A phenylalanine on a loop of the target, a DUF4097 domain-containing protein, was the landmark of this site, and an 84-residue minibinder started out with its first helix and a loop gathered around it. Everything said here about structure and binding came from computational predictions, not measurements.

Target: MKQLGMVSLLGGMMLACAPSNAQKQEFKEKVTREFALTGSAGASTLVIYNLNGFIHVEGTPASKVTLEVDKQLTAKNQQELEVGKQELKLAFEQVGDTIFAYIAEPFDTRPNRDRRNWEHNRKLDYDFTLDFTVKVPRQMNLNVSTINHGDVKVSDVAGTLKVRNINGAIGLTHVSGVTDAHTINGNLEATYTTAPAEASTYYTLNGDIKISYPANLSADLQFKTFQGEFYTDFSQVEVLPARVVKNQEQRGDKTVYKLNQTTSVRIGKGGKNLRFETFNGSVYIKKIS

Starting binder: MAKIKLRMTSAEWHDFLDELWDFAIEKGISLFVNIVPMAGPGQNIFDTDSDDLIEVLIEVDDEDVDDIIEFAEDNGYEIIEVER

The predicted pose of the binder on its target:
């Protein structure tokens, strides 16, 4: 029989009323990256593929891209927190005119259909949030997306905008670029210093679309909503005939007709097509000043 | 209010909503829809040619639920849950 001196029982001043294990464990870290552009800002693109957390981008007179990422991990215990700290990989790459930020592990957030999935719906024993605060040259193009627990905000950017969210809002302030903005559960708001020069699209499923354009806007607007209304305070508006787009599609031994009804208006002399679509929500097109 | 949960691919759901929209207008049905990604970062509901799975949640008045069920089945969509 081996005799072990377990005299460490004097640490038996156990405060049984100390429920320290009831609290989540937390780790926070700030990650900072800077990139010099390899070409002009107007030919350059910032790409962010986030999952949990916000993305806030500000255009500046500076010639560099600065990314500041607030990383937070939580878990029910320290062991699971350490797994998260070792596993979570935030990646940054500069490839020609494009700067990428994405999550490489545990899930690769890049939209690569050939990428492997270890498991659909893998459940993590930790949670994480990456909050992006970003400064870009004003003329830079953006392709930024998040999914949960944060909005996407862009301010003072004149480049093209491809902006995605799912469970959060999109807010664009003092922008000028061609815009492709799409969320699912959130409001979509934008204020333009100069109207987009080419066709642009704004989509949500459950939320309102509120866009402010300069008074000199000249465009053809198309609105689509299932449960909601269209509103504008532009005064020189020509309501165009209702468009019924009928498409015929064969599905099994059935023929299916699609009837897309959109409200179309011309502002000024018309021209570029601006499309606004929601399902449960309204569209508000406002004149600045 | 009844709830219907469907499963489909990311590539299917825009067409599904257009079809549902037309059906609901023809029948005078009021409804709400939500989209829930099922997979982690590999799931992208904006990818029109992805076979990643998503869930579609429909909320509708009790008097209309059977019409929505029939619509989904007639168009080959998978219903995974109905809560009346």
């Amino acid at each position: 029989m081996k005799q072990l001196g377990m005299v460490s029982l004097l640490g038996g001043m156990m405060l049984a009323c100390a429920p320290s294990n009831a609290q989540k464990q937390e780790f926070k870290e700030k990650v900072t990256r800077e990139f010099a552009l390899t070409g002009s800002a107007g030919a350059s693109t910032l790409v962010i593929y986030n999952l949990n957390g916000f993305i806030h981008v500000e255009g500046t007179p500076a010639s560099k891209v600065t990314l500041e990422v607030d990383k937070q991990l939580t878990a029910k215990n320290q062991q699971e927190l350490e797994v998260g700290k070792q596993e979570l990989k935030l990646a940054f790459e500069q490839v020609g005119d494009t700067i990428f930020a994405y999550i490489a592990e545990p899930f690769d957030t890049r939209p690569n259909r050939d990428r492997r999935n270890w498991e659909h719906n893998r459940k993590l024993d930790y949670d994480f949030t990456l909050d992006f605060t970003v400064k870009v040259p004003r003329q830079m193009n953006l392709n930024v997306s998040t999914i949960n627990h944060g909005d996407v905000k862009v301010s003072d950017v004149a480049g093209t905008l491809k902006v995605r969210n799912i469970n959060g809002a999109i807010g664009l302030t003092h922008v000028s670029g061609v815009t492709d903005a799409h969320t699912i559960n959130g409001n979509l708001e934008a204020t333009y210093t100069t109207a987009p020069a080419e066709a642009s699209t704004y989509y949500t499923l459950n939320g309102d679309i509120k866009i402010s354009y300069p008074a000199n806007l000249s465009a053809d607007l198309q609105f689509k909503t299932f449960q909601g209304e269209f509103y504008t305070d532009f005064s020189q508006v020509e309501v165009l005939p209702a468009r019924v787009v009928k498409n015929q599609e064969q599905r099994g031994d059935k023929t299916v007709y699609k009837l897309n009804q959109t409200t179309s208006v011309r502002i000024g002399k018309g021209g570029k097509n601006l499309r606004f679509e929601t399902f449960n929500g309204s569209v508000y097109i406002k004149k600045i000043s | 209010m009844a709830k219907i949960k469907l499963r489909m691919t990311s590539a299917e759901w825009h067409d599904f909503l257009d079809e549902l929209w037309d059906f609901a207008i023809e029948k005078g049905i009021s409804l709400f829809v939500n989209i829930v990604p099922m997979a982690g970062p590999g799931q992208n509901i904006f990818d029109t040619d992805s076979d990643d799975l998503i869930e579609v949640l429909i909320e509708v008045d009790d008097e209309d639920v059977d019409d929505i069920i029939e619509f989904a089945e007639d168009n080959g969509y998978e219903i995974i849950e109905v809560e009346r």

That phenylalanine was F226. Nearby, the binder's second strand ran past target F279, L205, I184 and I166. Residues numbered above 100 belong to the target, and the rest are the binder's unless stated otherwise.

In trial 1, L31F+N34E+F46Q was predicted to bind worse than the starting design, which remained the baseline. Loop residue L31 had touched F226 and F279 and made a backbone hydrogen bond to Q227; phenylalanine kept only F279. Strand residue 34 lost its hydrogen bond to N185. In the second helix, F46 had lain across R164, N165, I166, H182 and I184, whereas glutamine reached only R164. Any of these losses could have mattered.

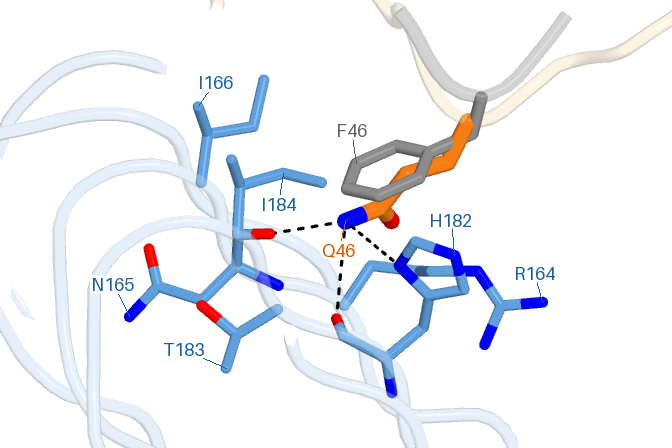
F46Q beside target R164, I166, H182 and I184, with the old side chain gray, the new one orange and target residues blue. Only one of the repeated predictions is pictured each time, with dashes for its possible hydrogen bonds; the discussion ignores those that don't recur across predictions.

Trial 2 brought H14K+W21Q+D22E, and the computed call was better. Along the first helix, K14 hydrogen-bonded to H182 and rested on Y203, both of which histidine had only grazed. Q21 kept just F226 from tryptophan's broad footprint, and E22 gave up a hydrogen bond to the L259 backbone. Lysine's reach may have outweighed those losses, though it was not tested alone. All three entered the baseline.

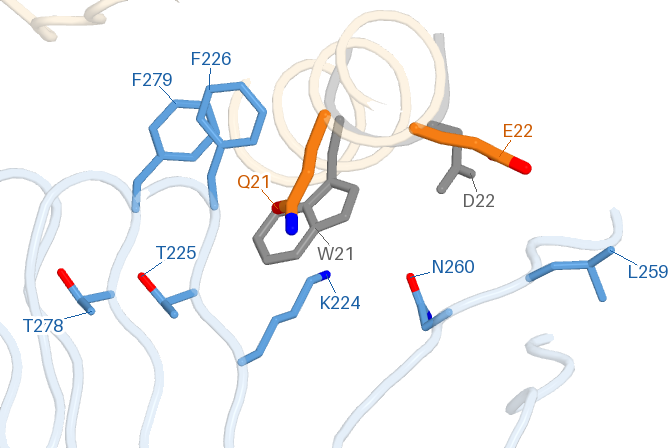
W21Q and D22E near target K224, F226, L259 and F279.

Swapping in W13I in trial 3 left a far weaker predicted binder, and it was discarded. The tryptophan had extended from the first helix to I184 and Y203. Isoleucine made no lasting contact, and F46 slipped off R164 and H182. The short, branched side chain probably could not span the gap as the indole had.

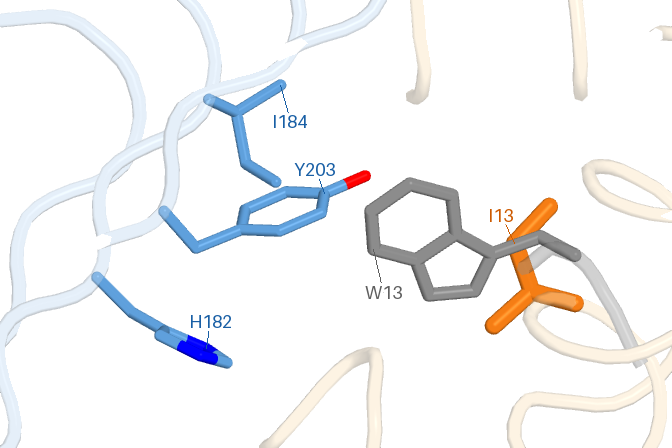
W13I opposite target H182, I184 and Y203.

With P37K in trial 4, modelled binding got better, and the lysine was kept. This strand position went from brushing I166 to brushing N121, which explained little. Elsewhere, W13 moved from I184 and Y203 to L205, L17 also met L205, and Q21 reached F279. Removing proline, a poor fit for most strands, may have let the binder settle differently.

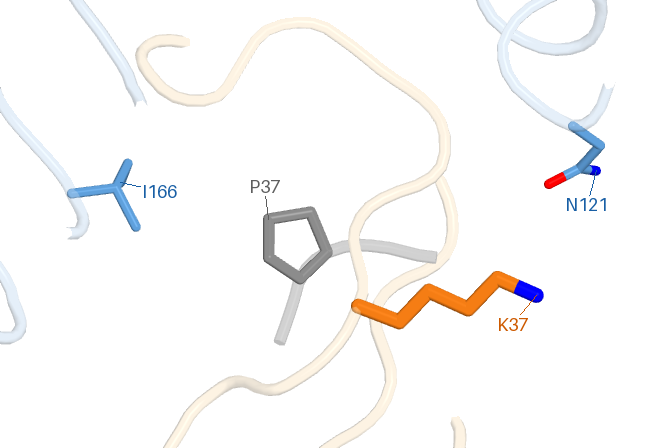
P37K with target N121 and I166.

After D18E+I29V+F32Y in trial 5, predicted affinity was lower, so the baseline stood. D18, on the first helix, had formed a salt bridge with K224 that the longer glutamate failed to keep, suggesting that geometry mattered as well as charge. The ring at strand position 32 shifted from N280 to N206, while loop position 29 stayed at the fringe of F226. The E19 salt bridge to K258 also disappeared.

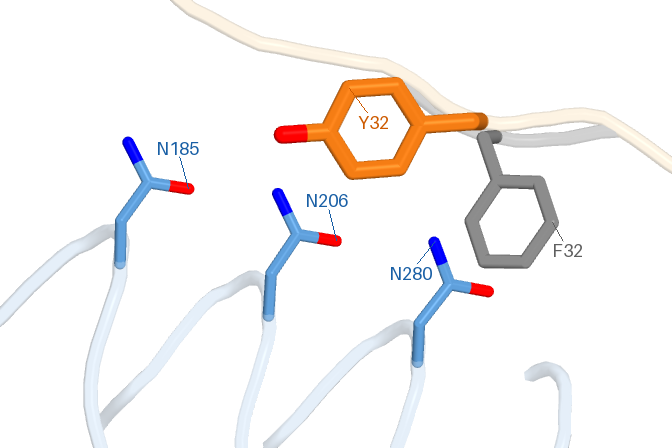
F32Y among target N185, N206 and N280.

Trial 6, Q21R+Q43F+T48P, was probably a neutral change by the prediction and was not adopted. R21 added contact with K224. In the second helix, F43 traded a hydrogen bond to the T109 backbone and contact with R164 for packing against S145, T146 and I147. Loop residue 48 left N112, and D47 lost its salt bridges to K162 and R164. Gains and losses may have cancelled.

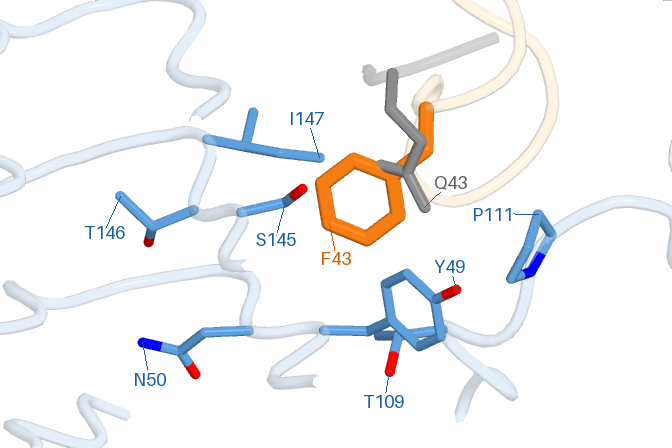
Q43F near target Y49, T109, S145 and I147.

Next to the baseline, the D15M+E22K+D52K variant of trial 7 was expected to bind far worse, and it was dropped. M15 removed an acid from beside E249, but neither it nor K22 held the target, and loop residue K52 only skimmed R113 and D114. E19 again lost K258. Replacing three acids and adding two lysines plausibly suited this lysine- and arginine-rich surface poorly.

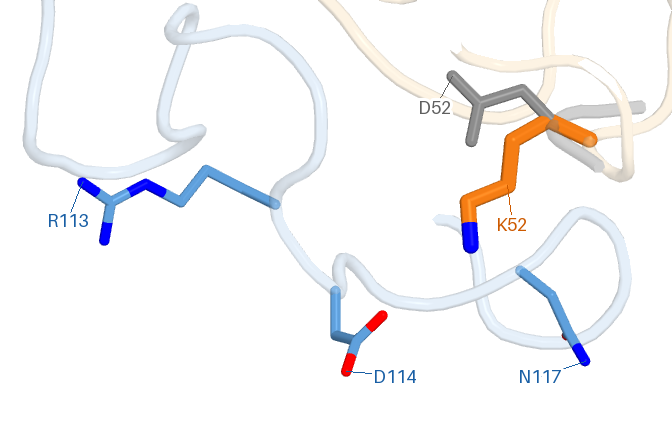
D52K beside target R113, D114 and N117.

For Q21K+I25S+A39Q in trial 8, the computed verdict was worse, and none was retained. K21 found the T225 backbone but let go of F279. Serine at helix position 25 largely withdrew the hydrophobic cover that isoleucine had given F226, a likely cost. Loop position 39 remained peripheral, while Q43 lost its hold on target Y49, T109 and R164.

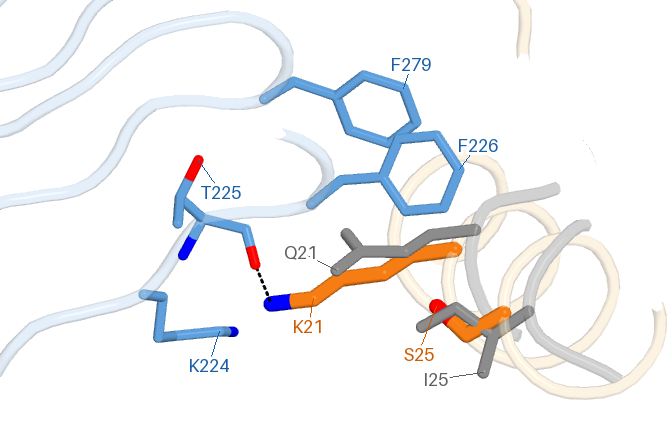
Q21K and I25S around target T225, F226 and F279.

Introducing L17V+E19W+K37Y in trial 9 gave a stronger predicted binder and a new baseline. On the first helix, E19 had paired with R251 and K258 but sat close to the like-charged E249. Tryptophan lay against all three, presumably using their long side chains as a packing surface without the repulsion. Y37 made a hydrogen bond to N121, while the smaller V17 kept F279 and released L205. The credit could not be divided among them.

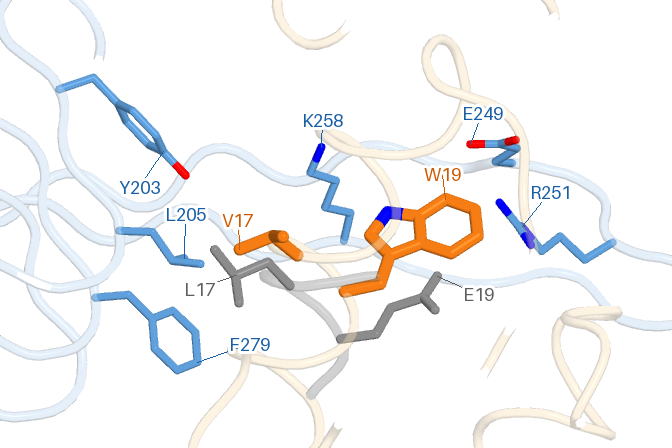
E19W and L17V with target L205, E249, R251, K258 and F279.

When it came to E22S+A24N+M38F in trial 10, modelled binding got far worse, leaving the baseline unchanged. E22 had leaned on K258, A24 on F226 and strand residue M38 on I166. The variant could not be placed reliably on the target, so crowding by the larger residues at 24 or 38 was only a guess.

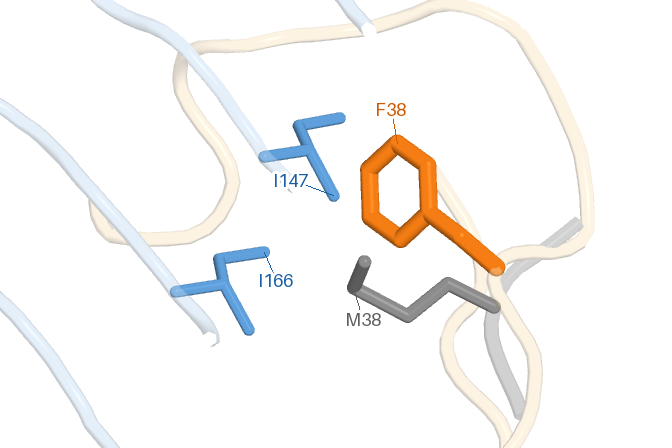
M38F next to target I147 and I166.

After M38Y alone in trial 11, expected affinity was lower, and methionine stayed. Tyrosine kept I166 and added I147, but Q43 lost both its hydrogen bond to the T109 backbone and its contact with P111. The rigid ring may have displaced this neighbouring part of the interface where flexible methionine had fitted.

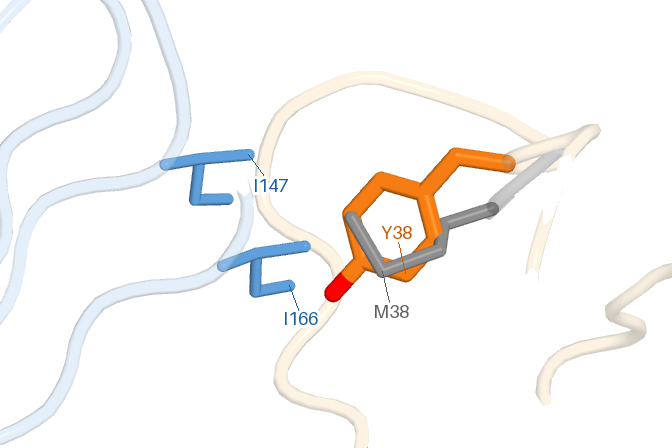
M38Y with target I147 and I166.

Trial 12, E22R+I25E+I35Y, was marked by the prediction as a far worse binder and set aside. R22 lost contact with K258, as might be expected of two positive charges, and W19 lost it too. E25 still met F226 but placed a charge by its nonpolar ring. On the strand, Y35 spread from I184 onto I166 while M38 came off that residue, perhaps through competition for space.

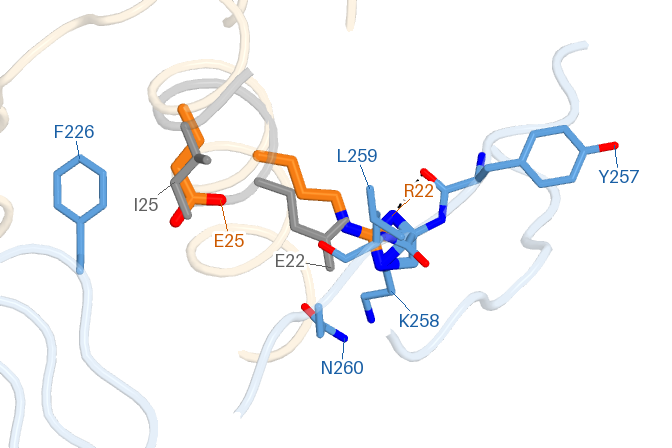
E22R and I25E near target F226, K258 and L259.

Compared with the baseline, D18H+F32M+Y37K in trial 13 bound far worse in the model and was not kept. Histidine replaced the salt bridges from D18 to K224 and K258 with a hydrogen bond and simple packing. M32 still touched N280, but returning to lysine at 37 forfeited the hydrogen bond to N121. Lost charge pairing was a reasonable suspect, though it was not isolated.

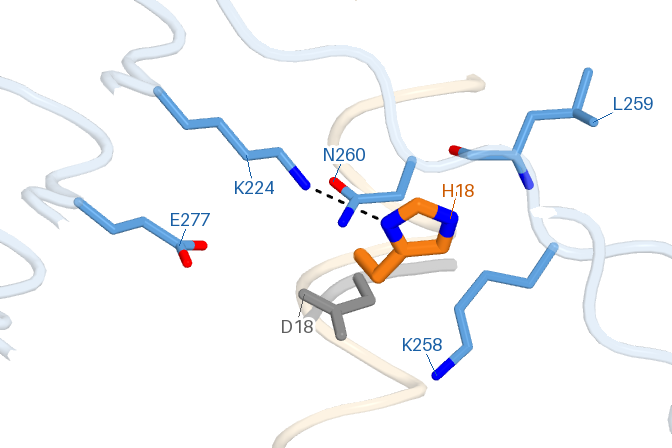
D18H among target K224, K258 and E277.

Trial 14 made I29R+Q43I+I45M, and the computed call was far worse, so the baseline held. I29 and I45 had only grazed F226 and I166, respectively, whereas Q43 had engaged T109, P111 and R164. An isoleucine side chain could not supply glutamine's hydrogen bond, but with no trustworthy model of the complex the cause remained open.

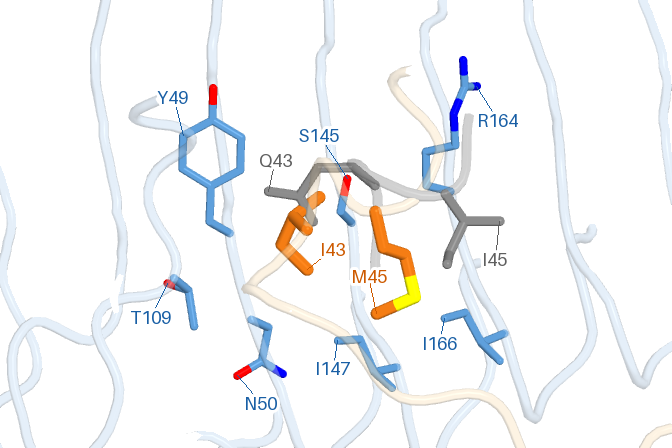
Q43I and I45M near target Y49, T109, R164 and I166.

The best design was therefore that of trial 9, carrying H14K+L17V+E19W+W21Q+D22E+P37Y, and it was predicted to bind far better than the start.

Final binder: MAKIKLRMTSAEWKDFVDWLQEFAIEKGISLFVNIVYMAGPGQNIFDTDSDDLIEVLIEVDDEDVDDIIEFAEDNGYEIIEVER

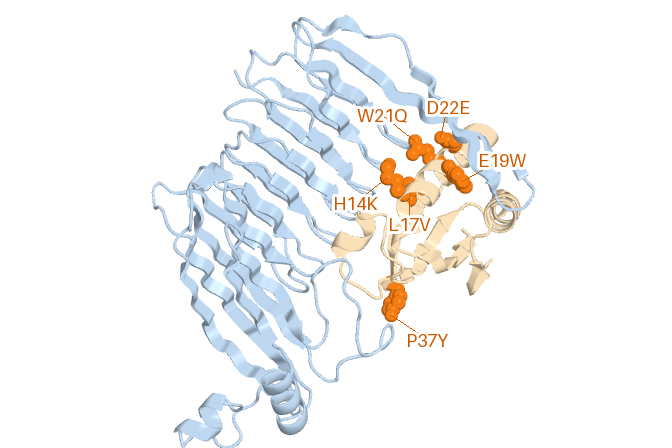
The whole final complex, with the target pale blue, the binder pale orange and side chains that differ from the start as orange spheres.

The predictions favored a binder that covered the target's nonpolar patches: W13 on I184 and L205, F46 across the surface around I166 and H182, and A24, I25 and L31 around F226. Along the strand, they favored flexible methionine at 38 and a replacement for proline at 37, with tyrosine reaching N121 in the best design. That design also met the charged patch with D18 pairing to K224 and K258 and W19 lying over E249, R251 and K258, while K14 ended up paired with E277. N34 and Q43 supplied hydrogen bonds, although the one from Q43 was lost in a neutral variant.

Only positions 13, 37 and 38 were tested singly, so the other preferences were less certain. Within that limit, the predictions argued against shrinking the aromatics at 13 and 46, putting polar residues at 25 or a ring at 38, replacing the aspartate at 18, and placing a positive charge at 22 beside K258.